# Antibody Fv design against a GIY-YIG nuclease family protein

A tryptophan in the target's C-terminal loop stands out among the glycines, prolines and polar residues around it. The target is a GIY-YIG nuclease family protein from a Dehalococcoidia bacterium, and the binder is an antibody Fv. All structures and binding effects described here are computed by a model, and none is measured.

Target sequence: MANVRGTYALLLILEKETAITVGKLANCSFPPGHYLYVGSALGGLPSRLRRHLRGGKRLHWHIDYLRQEAKVVEVWYLVSDERVECRWYQAAAAMPQAQVLLTGFGSTGCGCHSHLLYFASTPTFEAFRRQLGEKGLDLRKMSPGGQRSWPRPEQTA

Starting design: VH: QVQLVQSGAEVKKPGASVKVSCKASGYTFNFLEMHWVRQAPGQGLEWMGWILVQLGFTNYTQMFQGRVTMTRDTSISTAYMEVSRLRSDDTAVYYCARLRDTGNDGFDFEVWGKGTTVTVSS VL: QSALTQPPSASGSPGQSVTISCTGTSSDVEYYDYFSWYQQHPGKAPKLMIYEVSKRPSGVPDRFSGSKSGNTASLTVSGLQAEDEADYYCSSNVNDDTAVFGGGTKLTVL

Folding the sequences together gives this model.
Amino acid sequence: MANVRGTYALLLILEKETAITVGKLANCSFPPGHYLYVGSALGGLPSRLRRHLRGGKRLHWHIDYLRQEAKVVEVWYLVSDERVECRWYQAAAAMPQAQVLLTGFGSTGCGCHSHLLYFASTPTFEAFRRQLGEKGLDLRKMSPGGQRSWPRPEQTA
Amino acid sequence: QVQLVQSGAEVKKPGASVKVSCKASGYTFNFLEMHWVRQAPGQGLEWMGWILVQLGFTNYTQMFQGRVTMTRDTSISTAYMEVSRLRSDDTAVYYCARLRDTGNDGFDFEVWGKGTTVTVSS
Amino acid sequence: QSALTQPPSASGSPGQSVTISCTGTSSDVEYYDYFSWYQQHPGKAPKLMIYEVSKRPSGVPDRFSGSKSGNTASLTVSGLQAEDEADYYCSSNVNDDTAVFGGGTKLTVL
């Protein structure tokens, strides 16, 4: 079975101010609100997102430390072989009330300041879609209460 | 203690559907995924797919694509697996299974339900 | 496109050792990073015996051991006892987001 590759954003909610040690990057207090984390899944979207949504796993990436305290409430994703996570970060940073609380969060290997943005109010899928321009037309969303199967690449019989 | 309690045996006719339940206890249901594995009489284990409980996101093997639906109800810590358009070769024991609490990205099925026997006969 | 191949049967006398192999049919070894082994007695659910190639869950005797060379995993059962007579399945997560089980090996204790 071929992997579905792409770029994704995790929308998380942190319900109360929480002190979190993020590996060796930082030890600081995270305000309550919404967080948008941008990542790349060139090894496969199902595997990467499964890992982020599964609790109790070994801490490896910066996002793992936040995920222990914050609940994922939506996943926004684009199926593509193209590496576009820095473009996605720039689009998210242009949304209303976007703030960077930690430079260097999840951004090793790219020129972005961070892959994590904080929002005091709820960022929306439609606002993010608009920031992506024509690429936003292919953007997909997964949210609670729905049932979704991963899109599969066409397989030749 | 961690338990997966499955619904009872089912007898179905070809073309019908069956929905098996798996009630979890002893851990935080929302944070872990649920897998389903079946075993036909006298045969080996066959992995069917998983559901990411928190968001309901699923992944099925190609064999079951279009015929299997996995769902959950987080308010009662229960996962469901439904097979539609049943055939006689869907006769099997269906297990729900959960990965280890702590570990890697591997499929280490540490906790199993006792299985639900589904018999498809005319 | 991968499957796991096990011998259909294996046997040994009490006190001896037996090794059961599990070979991935794909040539891409990087996709066989996590092998696990399950024991299943008749009428029972499978029990995890080995995970991450060679690790034992709590409560599994150290006479069960696992190893890997290339795309072949091995389960070795030493000091065979009558209760070790069961079906044994290997499993891995292969090139996609799927688990796969080997076909199973019936272990007979002579």
């Amino acid at each position: 079975m071929a992997n579905v590759r792409g770029t994704y954003a995790l929308l998380l909610i942190l319900e109360k101010e929480t002190a979190i040690t993020v590996g060796k990057l930082a030890n600081c207090s995270f305000p309550p609100g919404h967080y948008l984390y941008v990542g790349s899944a060139l090894g496969g979207l199902p595997s990467r997102l499964r890992r982020h949504l599964r609790g109790g796993k070994r801490l490896h990436w910066h996002i793992d430390y936040l995920r222990q305290e914050a609940k994922v409430v939506e996943v926004w994703y684009l199926v593509s072989d193209e590496r576009v996570e820095c473009r996605w970060y720039q689009a998210a940073a242009a949304m209303p009330q976007a703030q960077v609380l930690l430079t260097g969060f999840g951004s090793t290997g790219c020129g972005c300041h961070s892959h994590l943005l904080y929002f005091a109010s709820t960022p929306t899928f439609e606002a993010f879609r608009r920031q992506l321009g024509e690429k936003g037309l292919d953007l997909r969303k997964m949210s609670p209460g729905g049932q979704r199967s991963w899109p599969r690449p066409e397989q030749t019989a | 203690q961690v338990q997966l309690v499955q619904s009872g045996a089912e007898v179905k006719k070809p073309g019908a559907s069956v929905k098996v339940s798996c009630k979890a206890s002893g851990y935080t249901f929302n944070f872990l995924e649920m897998h389903w594995v079946r075993q036909a009489p006298g045969q080996g284990l066959e992995w069917m797919g998983w559901i990411l409980v928190q968001l309901g996101f699923t992944n099925y093997t190609q064999m079951f694509q279009g015929r299997v639906t996995m769902t959950r109800d987080t308010s009662i810590s229960t996962a469901y697996m439904e097979v539609s358009r049943l055939r006689s070769d869907d006769t099997a024991v269906y297990y729900c299974a959960r990965l280890r609490d702590t570990g890697n990205d591997g499929f280490d099925f540490e906790v199993w339900g006792k299985g639900t026997t589904v018999t498809v006969s005319s | 496109q991968s499957a796991l191949t096990q011998p259909p049967s294996a046997s040994g006398s009490p006190g001896q050792s037996v090794t059961i192999s599990c070979t991935g049919t794909s040539s891409d070894v990087e996709y066989y990073d996590y092998f696990s082994w399950y024991q299943q007695h008749p009428g029972k659910a499978p029990k995890l015996m080995i995970y991450e190639v060679s690790k034992r869950p709590s409560g599994v005797p150290d006479r069960f051991s696992g190893s890997k060379s290339g795309n072949t995993a091995s389960l070795t059962v030493s000091g065979l006892q009558a209760e070790d007579e069961a079906d044994y399945y290997c499993s891995s997560n292969v090139n996609d987001d799927t688990a796969v089980f080997g076909g199973g090996t019936k272990l007979t204790v002579l």

Binder residues are labelled heavy or light, and numbering runs sequentially along each chain instead of following an antibody scheme.

## Heavy CDR-H2 and light CDR-L3

The first design changes heavy Phe57 to Tyr in CDR-H2. The starting Fv cannot be placed reliably on the target, so the phenylalanine has no contacts to describe. The predicted effect is negative. The variant's placement is just as uncertain, which leaves the cost of the added hydroxyl unexplained, and the starting design is kept.

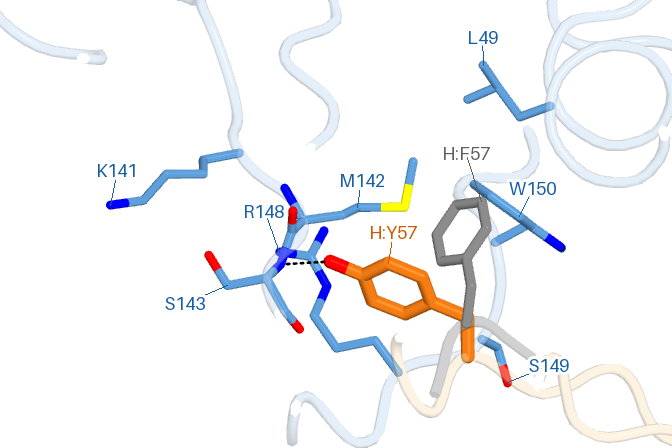
Heavy Phe57 to Tyr, with the old side chain gray, the new one orange and target residues, including Leu49, Met142 and Trp150, blue. Throughout, dashed lines are the polar contacts of just the one model drawn; some don't hold up in repeat predictions, and the text doesn't count them.

The next design changes light Asp96 to Gly in CDR-L3, again with no contacts known for the old residue. This is predicted to boost binding, and it becomes the best design so far. The Fv now takes a defined position, with light Gly96 just grazing target Ser47 and Arg50. So faint a contact explains little, though losing the side chain may relieve crowding or let the loop bend more freely.

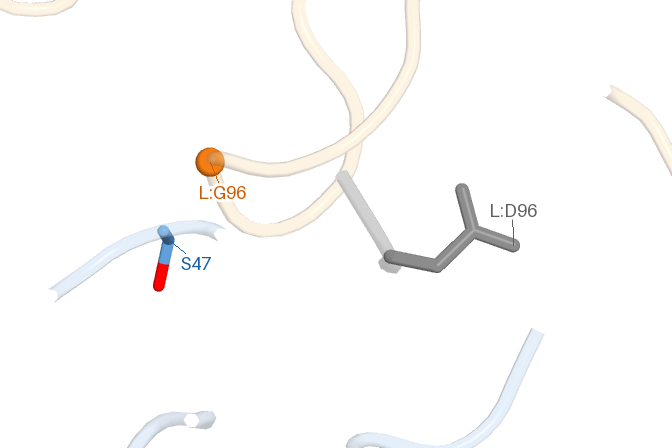
Light Asp96 to Gly beside target Ser47, with the old binder laid onto the new pose.

With light Gly96 carried forward, a design combines heavy Phe57 to Tyr and heavy Asn59 to Gly. The phenylalanine lies against a hydrophobic patch of target Leu49, Leu53, Val75, Met142 and Trp150, while the asparagine only brushes that tryptophan. This design is predicted to bind much more weakly and is set aside. No dependable complex emerges. A hydroxyl may suit the patch poorly and a glycine may loosen the backbone, but the two effects cannot be separated here.

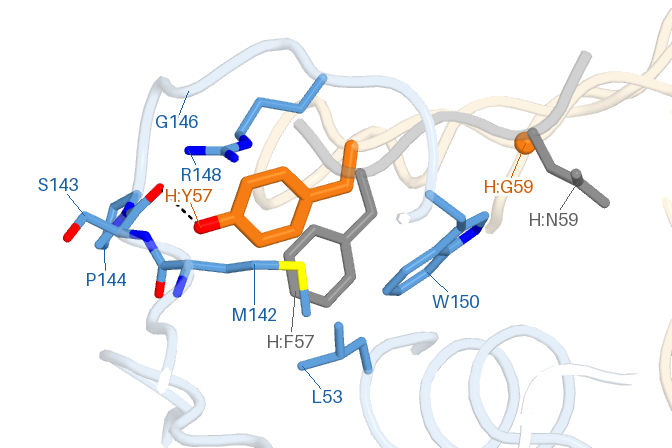
Heavy Phe57 to Tyr and heavy Asn59 to Gly, with target residues including Leu53, Met142, Arg148 and Trp150.

Another pair is heavy Thr58 to Ala and light Asn95 to Asp. The threonine hydrogen-bonds to the backbone of target Arg148 and Ser149, rests against that serine, and bonds through its own backbone to target Trp150. The asparagine makes only glancing contact with target Met1, Asn3 and Ser47. The pair is expected to hurt, so neither change is kept. The binding position becomes uncertain. Either the missing threonine hydroxyl or the new negative charge could be responsible.

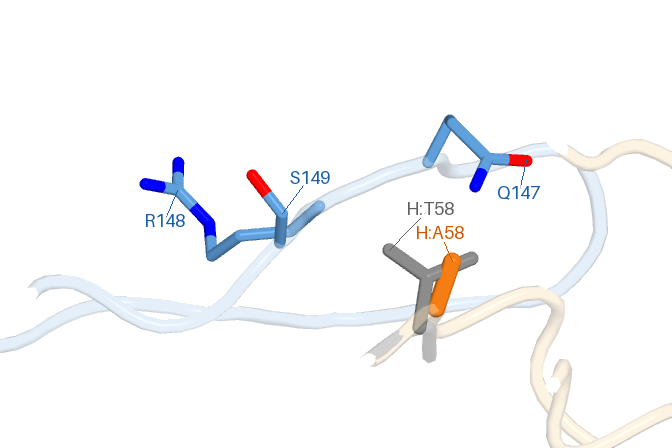
Heavy Thr58 to Ala near target Gln147, Arg148 and Ser149, with the variant laid onto the earlier design's pose.

Heavy Leu55 to Ser alters a CDR-H2 residue that nestles against target Leu53, Ser143 and Pro144. The change is predicted to be strongly deleterious, and the leucine stays. The model no longer settles on a complex, probably because a small polar side chain cannot cover the nonpolar surface that leucine does.

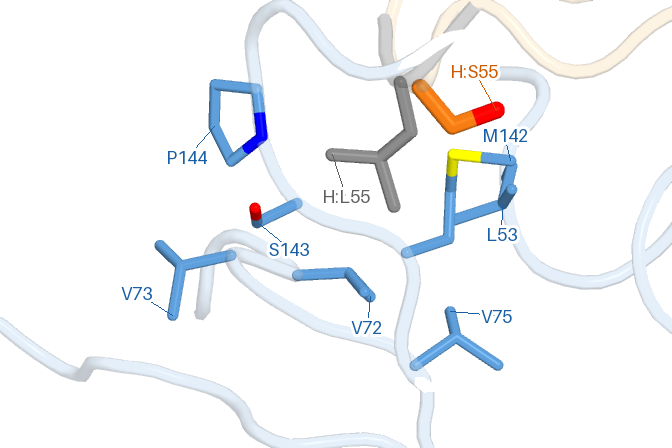
Heavy Leu55 to Ser, overlaid on the earlier design's pose, with target residues including Leu53, Ser143 and Pro144.

## Heavy CDR-H3 and the hydrophobic patch

In CDR-H3, a design changes heavy Gly103 to Trp. The glycine's backbone hydrogen-bonds to target Arg54 and to the backbone of target Gly56 and Arg58. This is predicted to diminish binding sharply and is not kept. The variant has no reliable placement. Backbone pairing needs a close approach, which likely leaves no room for an indole ring.

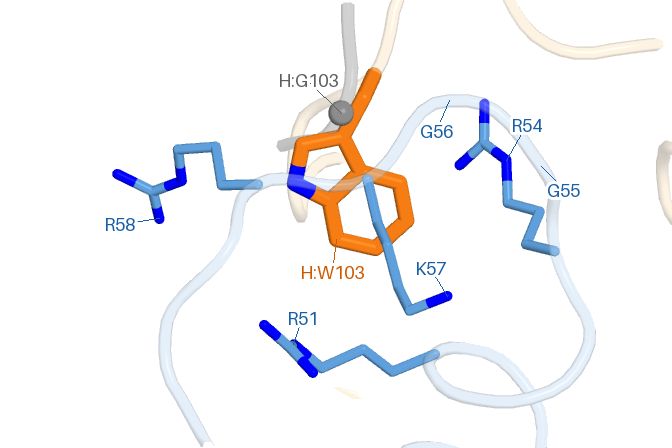
Heavy Gly103 to Trp, with target Arg51 and the stretch from Arg54 to Arg58.

Heavy Phe57 to Asn replaces the ring that contacts target Leu49, Leu53, Val75, Met142 and Trp150. The predicted effect is strongly negative, leaving the best design so far unchanged. No new contacts can be assigned with confidence. A short amide presumably fills less of the patch and pays a price for leaving water.

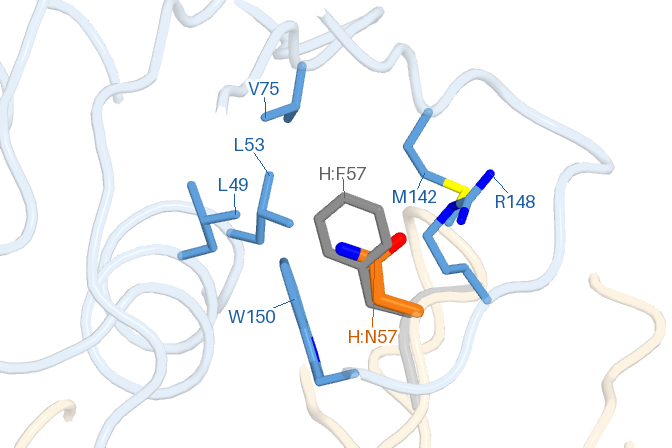
Heavy Phe57 to Asn, overlaid on the earlier design's pose, with target residues including Leu49, Leu53, Met142 and Trp150.

The next design joins heavy Leu55 to Trp with heavy Asn104 to Ser. The leucine touches target Leu53, Ser143 and Pro144, and the asparagine's backbone hydrogen-bonds to target Arg54. This design is predicted to bind far more tightly, and both changes enter the best design so far.

Heavy Trp55 keeps the leucine's partners and also reaches target Val72, Val73, Glu74, Val75 and Met142, all in strands. Heavy Ser104 only skims target Arg54 and Arg58. Elsewhere, heavy Glu33 gains a salt bridge with target Arg54, and heavy Leu52 shifts from target Arg50 to Arg54. Heavy Gln54 trades a hydrogen bond to the backbone of target Val72 for one with target Gly145, and heavy Phe57 loses touch with target Val75. The broad indole seems the likelier source of the gain, although this design alone cannot assign the credit.

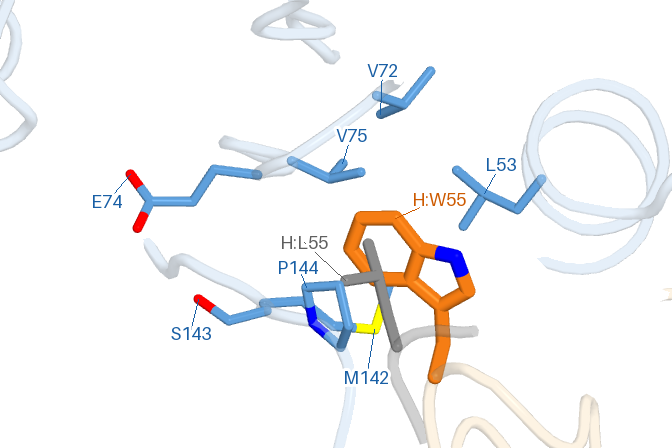
Heavy Leu55 to Trp among target Leu53, Val72, Glu74, Val75, Met142, Ser143 and Pro144.

## The target's strands and C-terminal loop

From there, a design changes heavy Trp55 to Val and heavy Thr58 to Trp. The existing tryptophan spans target Leu53, Val72 through Val75 and Met142 through Pro144, and the threonine hydrogen-bonds to the backbone of target Arg148. Together the changes are expected to hurt badly, and both are dropped. The complex is no longer well defined. Valine may be too small for its surface and the new tryptophan too bulky beside the target loop, but neither is tested alone.

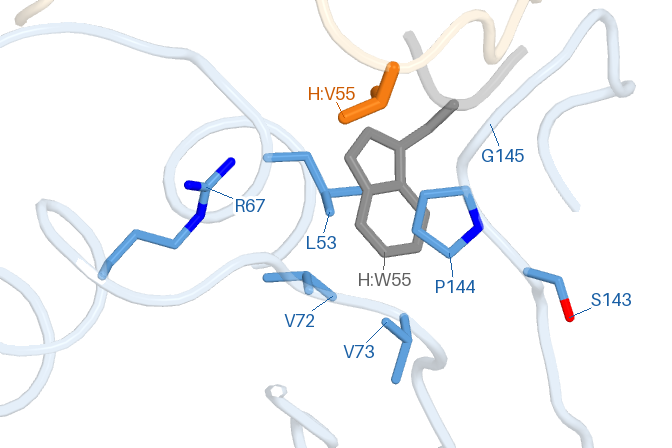
Heavy Trp55 to Val, with target residues including Leu53, Val72, Val73 and Pro144.

Heavy Trp55 to Arg puts a long, charged side chain where the indole meets target Leu53, Pro144 and the strands. It is predicted to diminish binding greatly, so the tryptophan stays. The model finds no trustworthy placement. Length alone appears insufficient, and a charged group is probably costly to bury against this largely nonpolar surface.

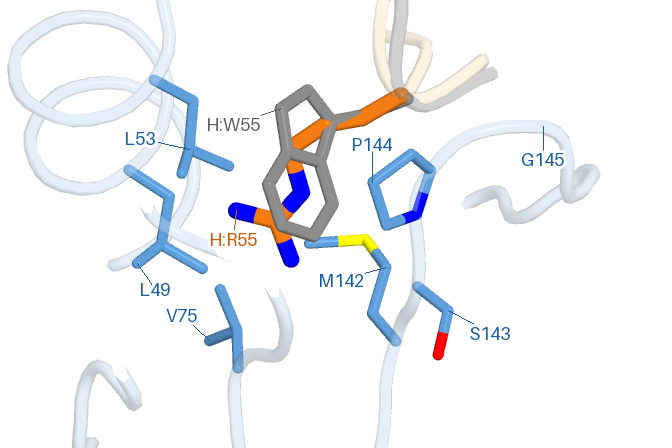
Heavy Trp55 to Arg, overlaid on the earlier design's pose, with target residues including Leu53, Val75 and Met142.

Heavy Trp55 to Leu returns the original residue to that same surface while retaining heavy Ser104. The reversal is predicted to be strongly deleterious and is not adopted. Leucine still contacts target Leu53, Val73, Glu74, Ser143 and Pro144, but misses target Val72, Val75 and Met142. Hydrogen bonds from heavy Gln54 to target Gly145 and from heavy Arg72 to target Gly146 disappear, and heavy Leu52 moves from target Arg54 back to Arg50. New contacts of heavy Leu32 with target Gly55 and of heavy Asn59 with target Arg152 do not compensate. This single change isolates the tryptophan's predicted benefit, which likely comes from covering more nonpolar surface.

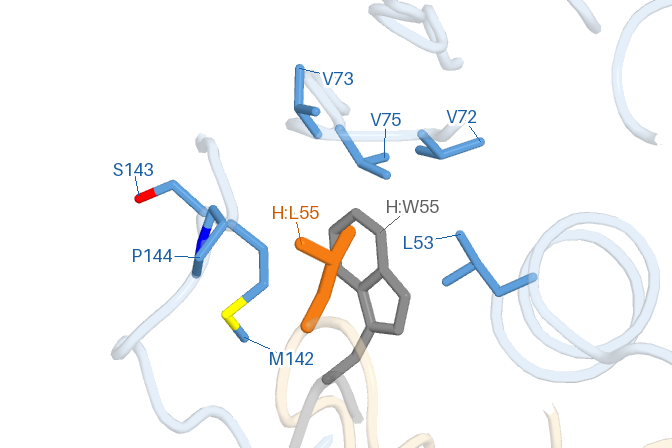
Heavy Trp55 to Leu, with target residues including Leu53, Val72, Val75 and Met142.

## Around the arginine-rich helix

In CDR-H1, heavy Glu33 to Gln neutralizes a residue that lies against target Arg50 and forms salt bridges with it and with target Arg54. The predicted effect is large and negative, and the glutamate is retained. The variant cannot be positioned with confidence. Since glutamine is nearly the same size and shape, the lost charge is the likely cause.

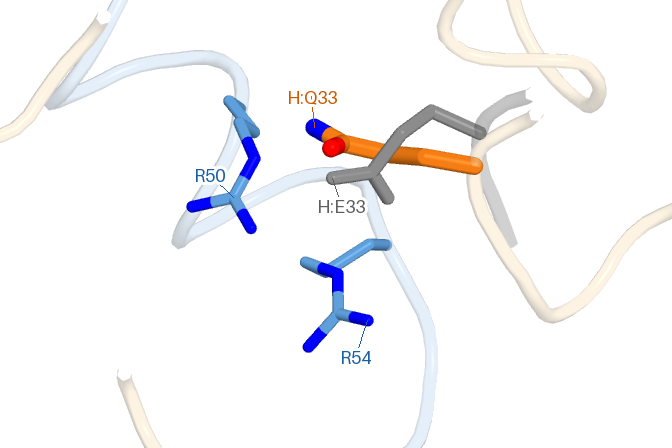
Heavy Glu33 to Gln beside target Arg50 and Arg54, with the variant laid onto the earlier design's pose.

Another design pairs heavy Leu52 to Asn with heavy Phe57 to Lys. The leucine rests on target Leu53 and Arg54, and the phenylalanine now touches target Pro46, Leu49, Met142 and Trp150. The result is predicted to bind far more weakly, and neither change is carried forward. No clear binding position remains. Both changes put polar groups where nonpolar ones met the helix, a plausible cause that cannot be divided between them.

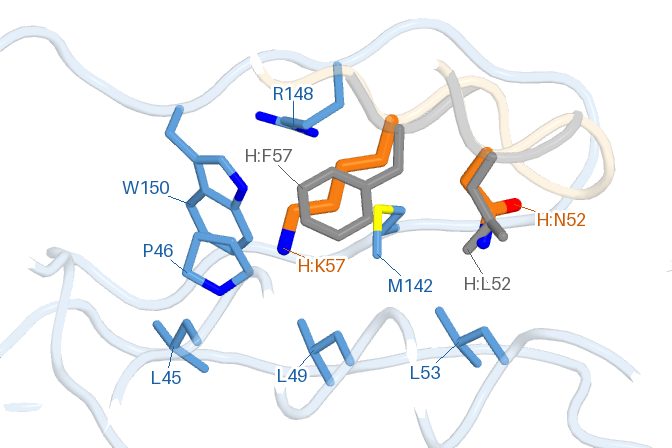
Heavy Leu52 to Asn and heavy Phe57 to Lys, overlaid on the earlier design's pose, with target residues including Pro46, Leu49, Leu53 and Trp150.

Heavy Gly106 to Ser adds a small side chain at a CDR-H3 position in marginal contact with target Arg50. The change is expected to help and is kept. The serine itself has no consistent partner on the target. Elsewhere, heavy Trp55 gains a backbone hydrogen bond with target Gly146, heavy Phe57 reaches target Tyr77 and heavy Asn59 settles against target Trp150, while light Glu52 loses a salt bridge with target Arg58. Serine may restrain the loop and adjust how the Fv sits, but the contacts offer no direct explanation.

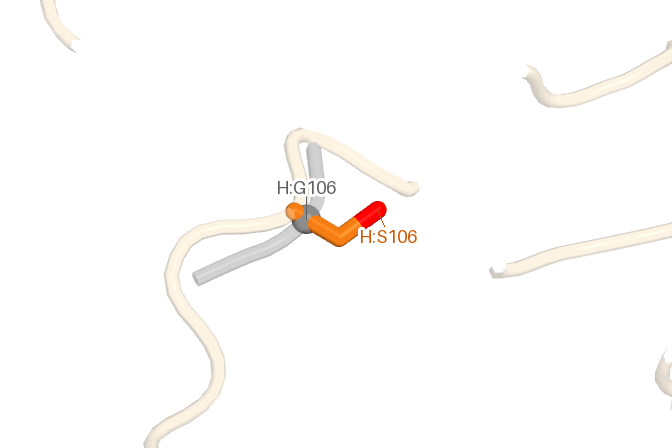
Heavy Gly106 to Ser, with no target residue close enough to be drawn.

## The whole interface

The best design overall carries light Asp96 to Gly, heavy Leu55 to Trp, heavy Asn104 to Ser and heavy Gly106 to Ser. It is predicted to bind far more tightly than the starting design, and its interface is modelled with confidence.

Final design: VH: QVQLVQSGAEVKKPGASVKVSCKASGYTFNFLEMHWVRQAPGQGLEWMGWILVQWGFTNYTQMFQGRVTMTRDTSISTAYMEVSRLRSDDTAVYYCARLRDTGSDSFDFEVWGKGTTVTVSS VL: QSALTQPPSASGSPGQSVTISCTGTSSDVEYYDYFSWYQQHPGKAPKLMIYEVSKRPSGVPDRFSGSKSGNTASLTVSGLQAEDEADYYCSSNVNGDTAVFGGGTKLTVL

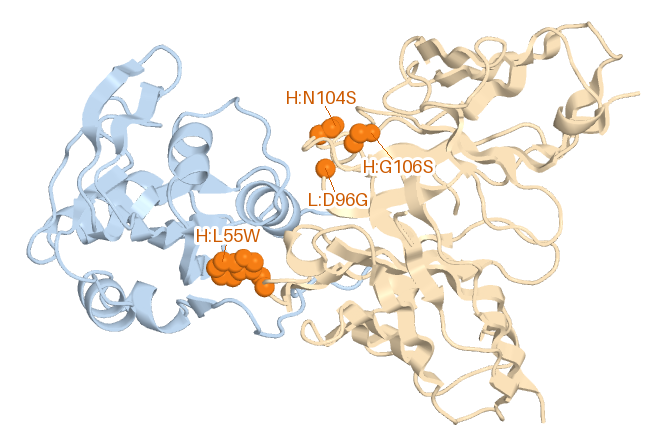
The final complex, with the target pale blue, the binder pale orange and the side chains that differ from the start as orange spheres.

The predictions favor a binder that covers the target's hydrophobic patch with aromatic side chains from CDR-H2. Heavy position 55 does best with tryptophan and heavy position 57 with phenylalanine, while heavy Trp50 and Leu52 lie against the helix. Beside this core, they favor a negative charge at heavy position 33, facing target Arg50 and Arg54. Heavy Asp105 adds a salt bridge with target Arg58.

The favored design also pairs the CDR-H2 backbone with target Gly145, Gly146 and Arg148, keeping threonine at heavy position 58. Small residues suit the CDR3 positions tried singly: glycine at heavy 103 and light 96, and serine at heavy 106. The predictions argue against smaller or charged residues at heavy 55, polar groups at heavy 57, a neutral amide at heavy 33 and bulk at heavy 103.